# A minibinder against an isochorismatase-like protein

The target is an isochorismatase-like domain-containing protein from Gammaproteobacteria.

Target sequence: MTLIDRHRTSVLFIDMQERLVPEVELGDLFASMCERLMAWLGDQQGGVVVTEHCVDKLGNTVFEVPKTATRLDKTAFSAIKQHSVQVVAPQRQVIVLGMESHVCVFQTVMDLLDAGKQVFVVSDLVASRDPIDKTVALARMQATGAVIVTIEMVLFEWVRNASDESFGSMLKLVKHLRQKKNANS

Starting binder sequence: MTEIEEYIAETKEQLRQARQVLRDAQEKARRDGNTKDDKRDIRHIKGGIADLERKLAALEAEKRRQ

Co-folded model of the target and the binder:
Amino acid sequence: MTLIDRHRTSVLFIDMQERLVPEVELGDLFASMCERLMAWLGDQQGGVVVTEHCVDKLGNTVFEVPKTATRLDKTAFSAIKQHSVQVVAPQRQVIVLGMESHVCVFQTVMDLLDAGKQVFVVSDLVASRDPIDKTVALARMQATGAVIVTIEMVLFEWVRNASDESFGSMLKLVKHLRQKKNANS
Amino acid sequence: MTEIEEYIAETKEQLRQARQVLRDAQEKARRDGNTKDDKRDIRHIKGGIADLERKLAALEAEKRRQ
Repeated sequence: MTLIDRHRTSVLFIDMQERLVPEVELGDLFASMCERLMAWLGDQQGGVVVTEHCVDKLGNTVFEVPKTATRLDKTAFSAIKQHSVQVVAPQRQVIVLGMESHVCVFQTVMDLLDAGKQVFVVSDLVASRDPIDKTVALARMQATGAVIVTIEMVLFEWVRNASDESFGSMLKLVKHLRQKKNANS
Repeated sequence: MTEIEEYIAETKEQLRQARQVLRDAQEKARRDGNTKDDKRDIRHIKGGIADLERKLAALEAEKRRQ
């Protein structure tokens, strides 16, 4: 197991949709933090995939998705049952976030682990309607080999060095996310 | 081999794999009569290939600066 390497990482934003986000505690904060991360990753040329489950019933992603991101619609719970893993997550390392922790996130993570990927689950950027479902899902994913991380771990592992040209923008994002979390405590 | 050269080689292999996925999907579409689902799947695969192509171009530009 190695640290996150930005050049070997696929990032999956799972099912952050109009009919799902309002159902979780602090859903607007959750969606806002994911939107900011996605925007920052776009500036970093990271491979970003956004999934939408049953769009006819659950609606679109709740924030603007940049054209540089790959959008995938699906009806399977796992993102790689209906779409090839070479398209969804081509890199060795896969960062997973979104919802619901115990449904599409969970089944996608399990399939990625079966496919031999190193999977990082961003614990402060996954959500379920019922917190116990998130807790049990994270425990089971970790027990199966997923690496449980926080968004700050992702960002500091992505940049790694204060002399990196992305460090200034990464720090601004970190401070912004901390302020959002503090405003809701 | 340097880290940047390794990343380039890995990305080229990922492109090769993604392009094979595209060929398979196009062959399936020819058998199926190019359904709405076939067109959507091909569009998604092409999007993924475009991402890998952009990554490769960025890596090659970075290598030239080193």

All structures here were predicted, and every effect came from comparing computed interfaces rather than from measurement.

## The binder's second helix

Trial 1 made R40→F + G48→A + K55→Y in the starting design, the initial reference, and predicted affinity fell sharply. The binder's R40 had formed a salt bridge with target D73, its G48 had grazed target T70, and its K55 had hydrogen-bonded to target Q91 and the backbone of target H7. The variant could not be placed reliably. Losing those polar links may have mattered, but no single mutation could be blamed, and the set was dropped.

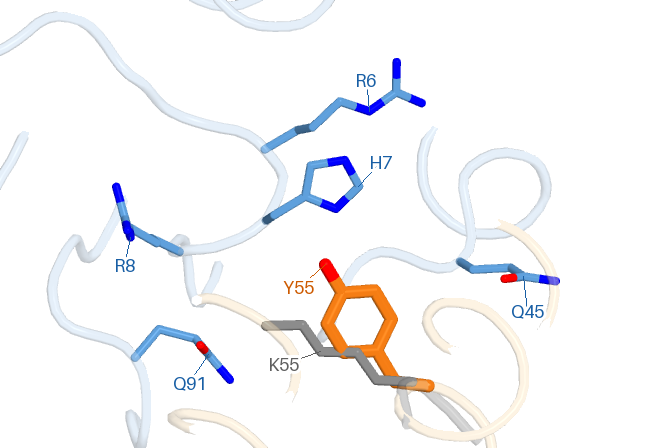
K55→Y near target H7, R8 and Q91, with the variant laid onto the earlier design's pose; in close-ups the old side chain is gray, the new one orange and the target's residues blue. Each close-up shows one of several predicted models, with close polar atoms joined by dashes; some don't hold up in repeat predictions, and the text doesn't count them.

In trial 2, A58→R left predicted affinity about the same. The binder's alanine had only brushed target Q45, whereas arginine lay against it and hydrogen-bonded to its backbone. Ordering a long, flexible side chain may have cost about as much as the bond returned. The reference kept alanine.

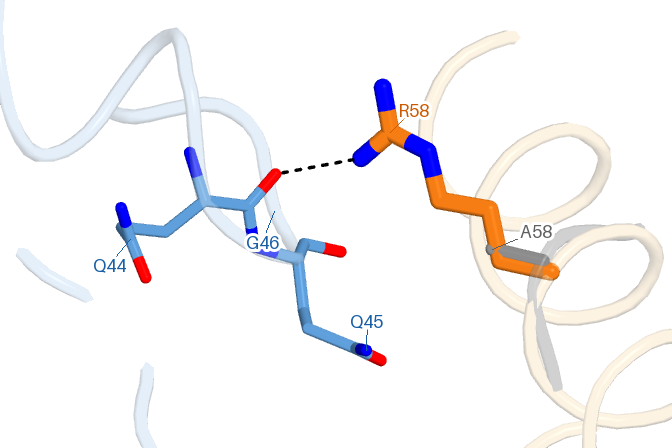
A58→R beside target Q44, Q45 and G46.

R54→T, in trial 3, was predicted to destabilize the complex and was discarded. The binder's arginine had made only marginal contact with target T68, and threonine made no lasting contact. So small a change hardly explained the result, though threonine's β-branched side chain also suits a helix less well.

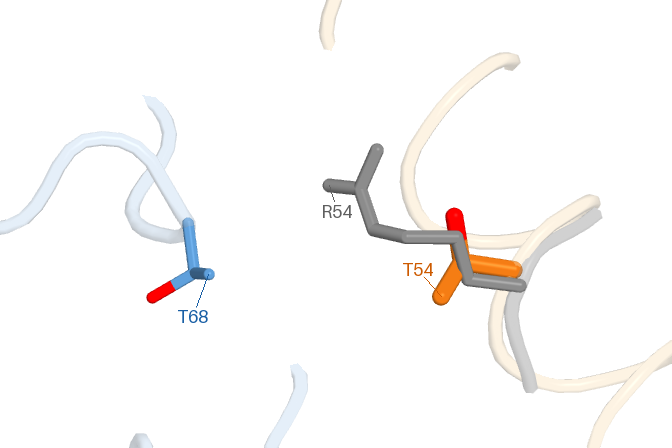
R54→T near target T68.

Trial 4 tried K55→I, and predicted affinity fell steeply. The binder's lysine had rested against target H7 and donated hydrogen bonds to the H7 backbone and target Q91. An isoleucine side chain can donate none, which may be why no trustworthy pose emerged. Lysine stayed.

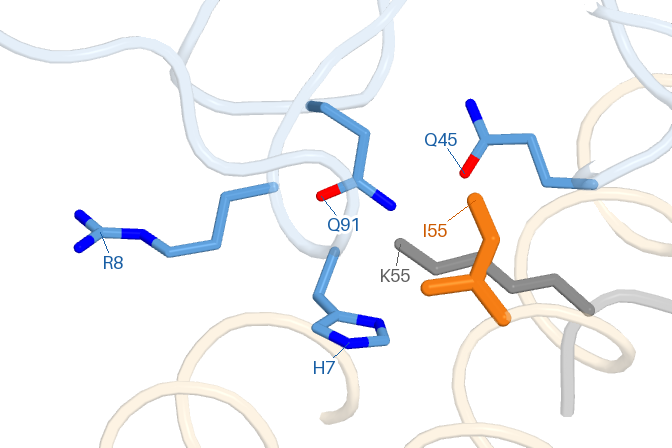
K55→I with target H7, R8, Q45 and Q91.

With A58→N in trial 5, predicted affinity hardly moved. Asparagine made fuller contact with target Q45 than the binder's alanine had, but the reference was unchanged. Together with trial 2, this suggested a tolerant position where extra contact with Q45 was worth little.

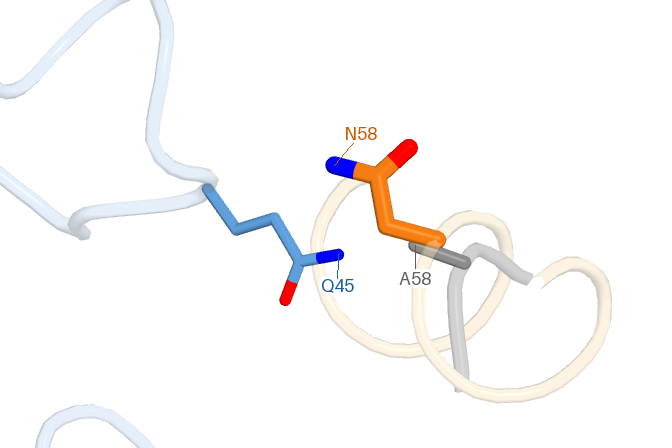
A58→N next to target Q45.

Trial 6, G48→A alone, was predicted to stabilize the complex and became the reference. Where the binder's glycine had skimmed target T70, the added methyl group settled against target V87. It probably filled a small hydrophobic gap, and alanine also favors a helix more than glycine does. The loss in trial 1 therefore more likely came from the other mutations.

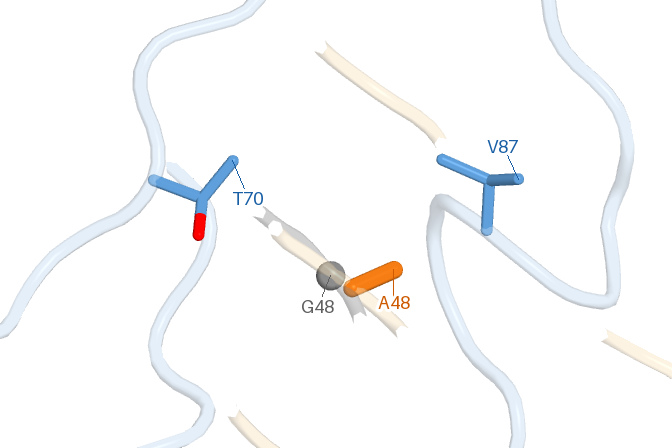
G48→A with target T70 and V87.

## Around the target's H7 and R8

In trial 7, E10→N made predicted affinity fall sharply. E10, on the binder's first helix, had formed salt bridges with target R8 and R92. The variant had no dependable pose, plausibly because the shorter, neutral asparagine could not pair with those positive charges. Glutamate was retained.

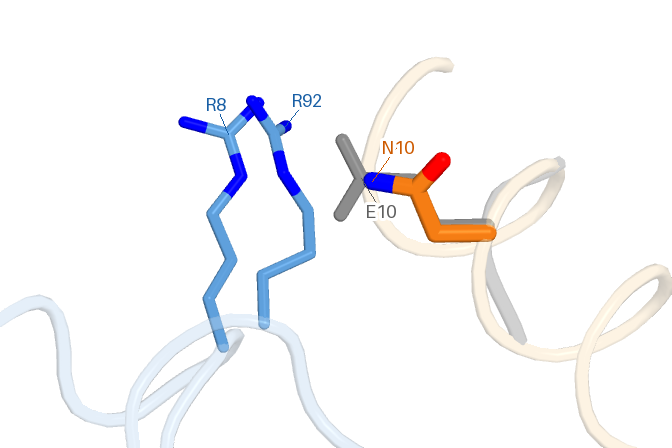
E10→N near target R8 and R92, with the variant laid onto the earlier design's pose.

K55→N was predicted to destabilize the complex in trial 8 and was not kept. Asparagine touched target H7 but lost the lysine's hydrogen bonds to the H7 backbone and target Q91. The binder's H44 gained contacts, while its E6 lost a salt bridge to target R8 and its Y7 a hydrogen bond to target D5. Polarity alone seemed insufficient at position 55, where lysine's reach and charged tip probably mattered.

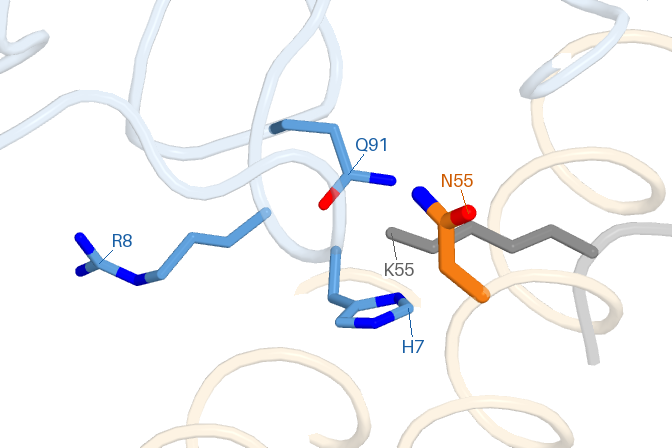
K55→N with target H7, R8 and Q91.

## Across the middle of the interface

Trial 9 combined D51→Q + A58→R, and predicted affinity rose, making this the reference. The binder's D51 had touched target G47 and hydrogen-bonded to target T70. Glutamine preserved those contacts and added hydrogen bonds to the backbone of target V48 and T68; it is longer than aspartate and can donate as well as accept. Binder R58 lay against target Q45. Since A58→R had been neutral earlier, D51→Q was the likelier contributor, though it was never tested alone.

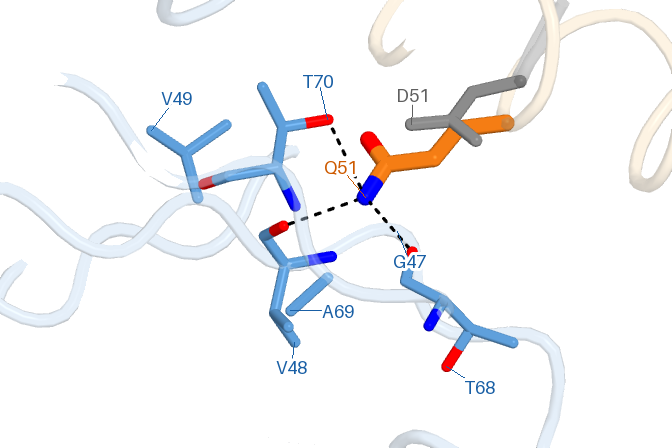
D51→Q among target G47, V48, T68 and T70.

Predicted affinity fell a long way in trial 10, with Y7→L + L52→D + R54→F. At binder position 7, leucine still met target H7 and R8 but lost the tyrosine's hydrogen bond to target D5. Aspartate gave up the nonpolar contact between binder L52 and target P90. Phenylalanine lost the hydrogen bond that binder R54 by now made to the backbone of target T68. Any of these could have contributed, and none was carried forward.

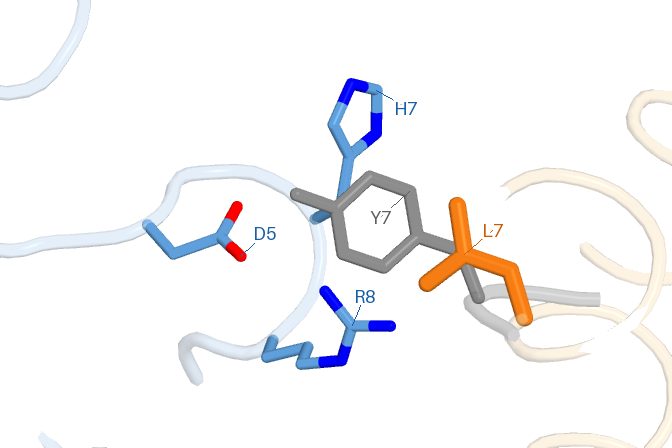
Y7→L beside target D5, H7 and R8.

Trial 11, I45→Q + R54→Q, was predicted to destabilize the complex greatly and was set aside. The binder's I45 had sat against target V87, a natural hydrophobic partner, while glutamine only skirted target S84, Q86 and V87. At binder position 54, the bond to the target's T68 backbone disappeared again. The two effects could not be separated.

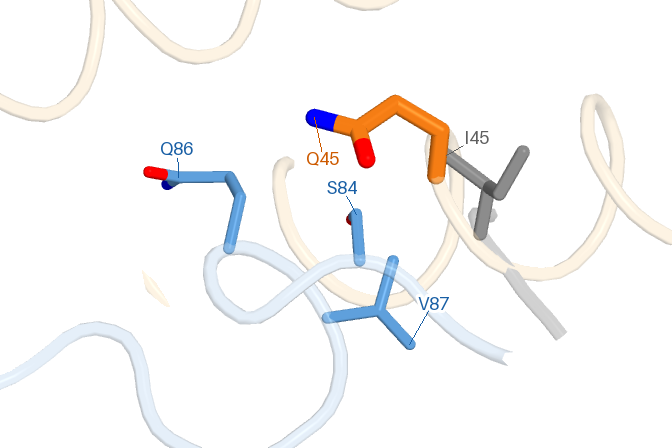
I45→Q near target S84, Q86 and V87.

After V21→Y in trial 12, predicted affinity fell heavily. The binder's valine had lightly touched target S84, Q86 and V87, and tyrosine grazed only S84. Along the same helix, binder Q14 lost its close fit against target P90 and Q91, despite gaining a hydrogen bond to Q91, and binder Q17 left target Q86. The bulky ring may have nudged the helix out of place. Valine remained.

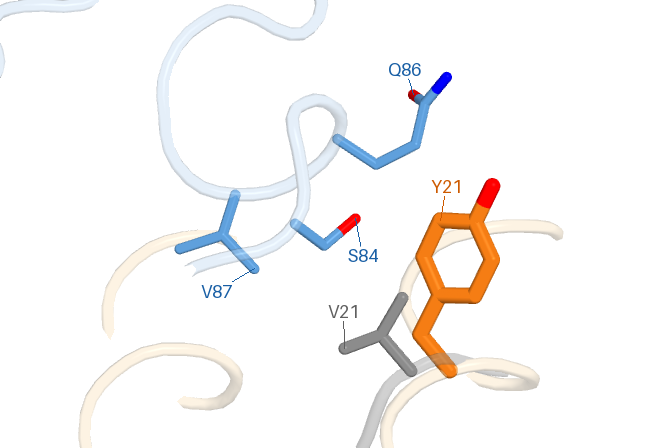
V21→Y near target S84, Q86 and V87.

## The target's arginines and the stretch from H83 to P90

Trial 13 tested E10→Y, which was predicted to destabilize the complex severely. The binder's glutamate had been salt-bridged to target R8, and the variant yielded no credible pose. Aromatic rings can stack against arginine, but that apparently did not substitute for a negative charge here. The reference stood.

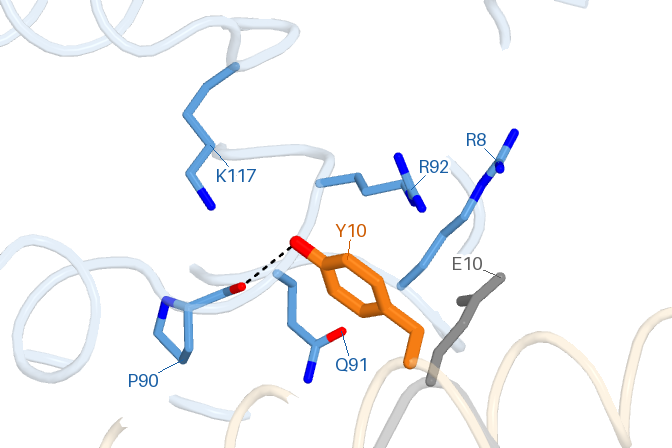
E10→Y with target R8, P90, Q91 and R92.

D41→E in trial 14 raised predicted affinity and gave the next reference. The binder's aspartate had scarcely reached target H83, whereas glutamate hydrogen-bonded to it. With the charge unchanged, the extra methylene group probably supplied the missing distance.

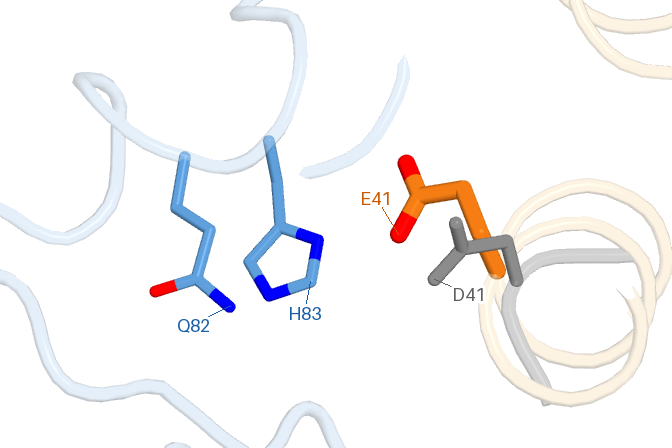
D41→E beside target Q82 and H83.

In trial 15, Q14→D brought a large fall in predicted affinity and was rejected. The binder's glutamine had lain against target P90 and Q91, and aspartate exchanged this for a salt bridge with target R92. Binder E41 and H44 gained some contacts, but binder Q17 and V21 came away from target Q86 and S84. Covering the proline seemed to be worth more than another ion pair with an arginine that binder E10 already engaged.

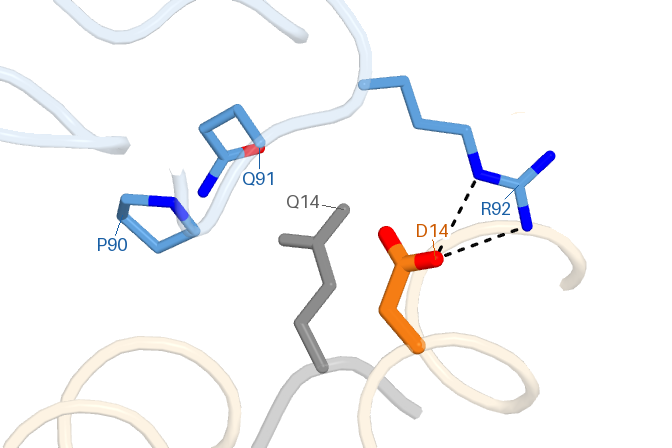
Q14→D with target P90, Q91 and R92.

A18→V + E41→G + A48→F, in trial 16, was predicted to destabilize the complex strongly. Valine at binder position 18 stayed marginal, near target Q86 and V87, and glycine removed binder E41's hydrogen bond to target H83. Phenylalanine at binder position 48 spread beyond target V87 to V49, T70 and V88, while binder Q14 and Q17 lost close contacts. The ring may have wedged the surfaces apart, or glycine may have loosened the helix; the trial could not distinguish these. All three were dropped.

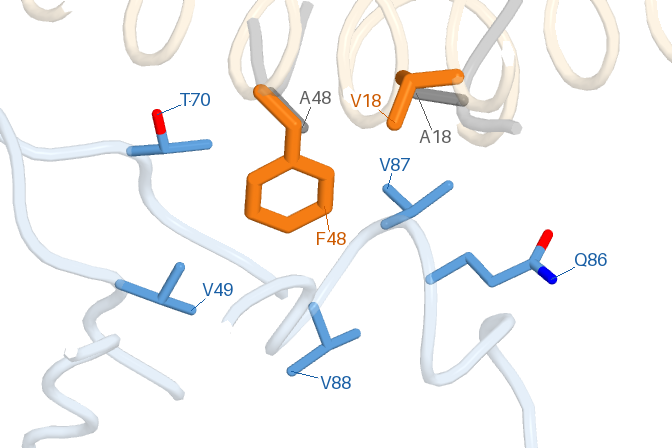
A48→F and A18→V with target V49, T70, Q86, V87 and V88.

Trial 17 made E10→Q, and predicted affinity fell sharply, so the reference kept glutamate. The binder's salt bridges to target R8 and R92 gave way to a faint contact with R8. Glutamine has nearly the shape of glutamate without its charge, so this was the clearest sign that charge mattered here, consistent with the asparagine and tyrosine variants.

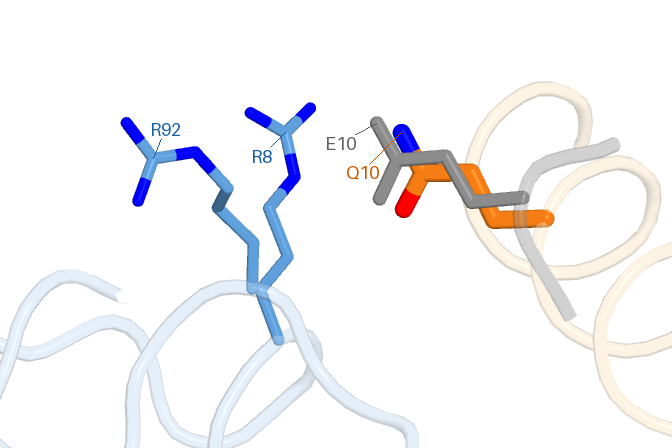
E10→Q near target R8 and R92.

In trial 18, Q14→W + H44→F + R58→N was predicted to stabilize the complex and became the reference. Binder W14 covered target P90 and Q91 as glutamine had, reached target R8 and hydrogen-bonded to the P90 backbone. The binder's H44 had touched target L72 and hydrogen-bonded to target D73 and the R71 backbone. Phenylalanine traded those bonds for broad contact with target V49, T70, R71, L72, V87 and V88. Binder N58 hydrogen-bonded to target Q44, replacing the arginine's salt bridge with target D43. Burying more nonpolar surface was a plausible explanation, but no mutation could be credited individually.

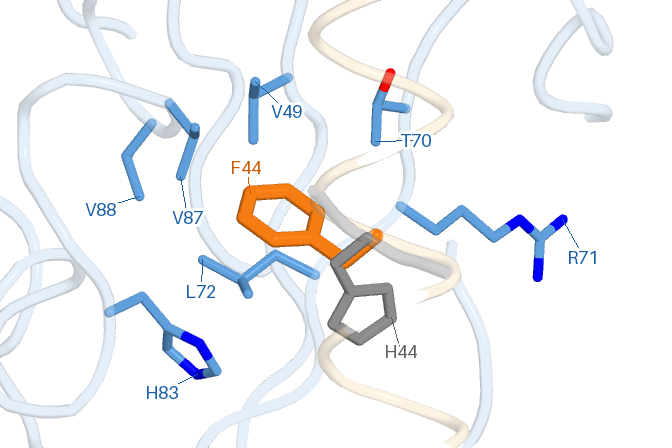
H44→F among target V49, T70, R71, L72, V87 and V88.

## What this target wants from a binder

The design from trial 18 was the best overall, with a confidently modelled interface and a predicted affinity far above that of the start. It carried Q14→W + D41→E + H44→F + G48→A + D51→Q + A58→N.

Final binder sequence: MTEIEEYIAETKEWLRQARQVLRDAQEKARRDGNTKDDKREIRFIKGAIAQLERKLANLEAEKRRQ

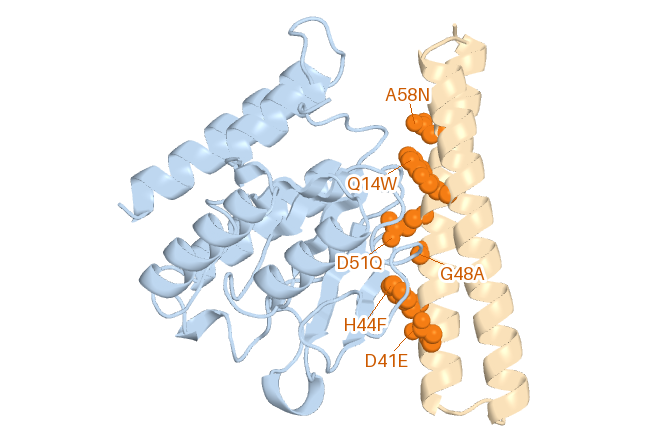
The whole final complex, with the target pale blue, the binder pale orange and the side chains that differ from the start as orange spheres.

The predictions favored a binder with well-placed charges around a nonpolar center. The firmest evidence was for glutamate at binder position 10, facing target R8 and R92, and lysine at 55, reaching target H7 and Q91. Arginine at binder position 54, near target T68, and glutamate at 41, long enough to meet target H83, were also preferred.

Near target V87, the predictions favored alanine over glycine at binder position 48 and valine over tyrosine at 21. Support for binder F44 and I45 on that hydrophobic patch, W14 and L52 against target P90, and Q51 along the target backbone came only from combined mutations. The same was true of retaining binder Y7 and R40, which paired with target D5 and D73. Binder position 58 tolerated alanine, arginine or asparagine.

The changes to avoid, by these predictions, were removing the charge at binder position 10, putting shorter neutral residues at 54 or 55, adding a bulky ring at 21 and placing aspartate at 14, where a new salt bridge did not make up for uncovering the target's P90.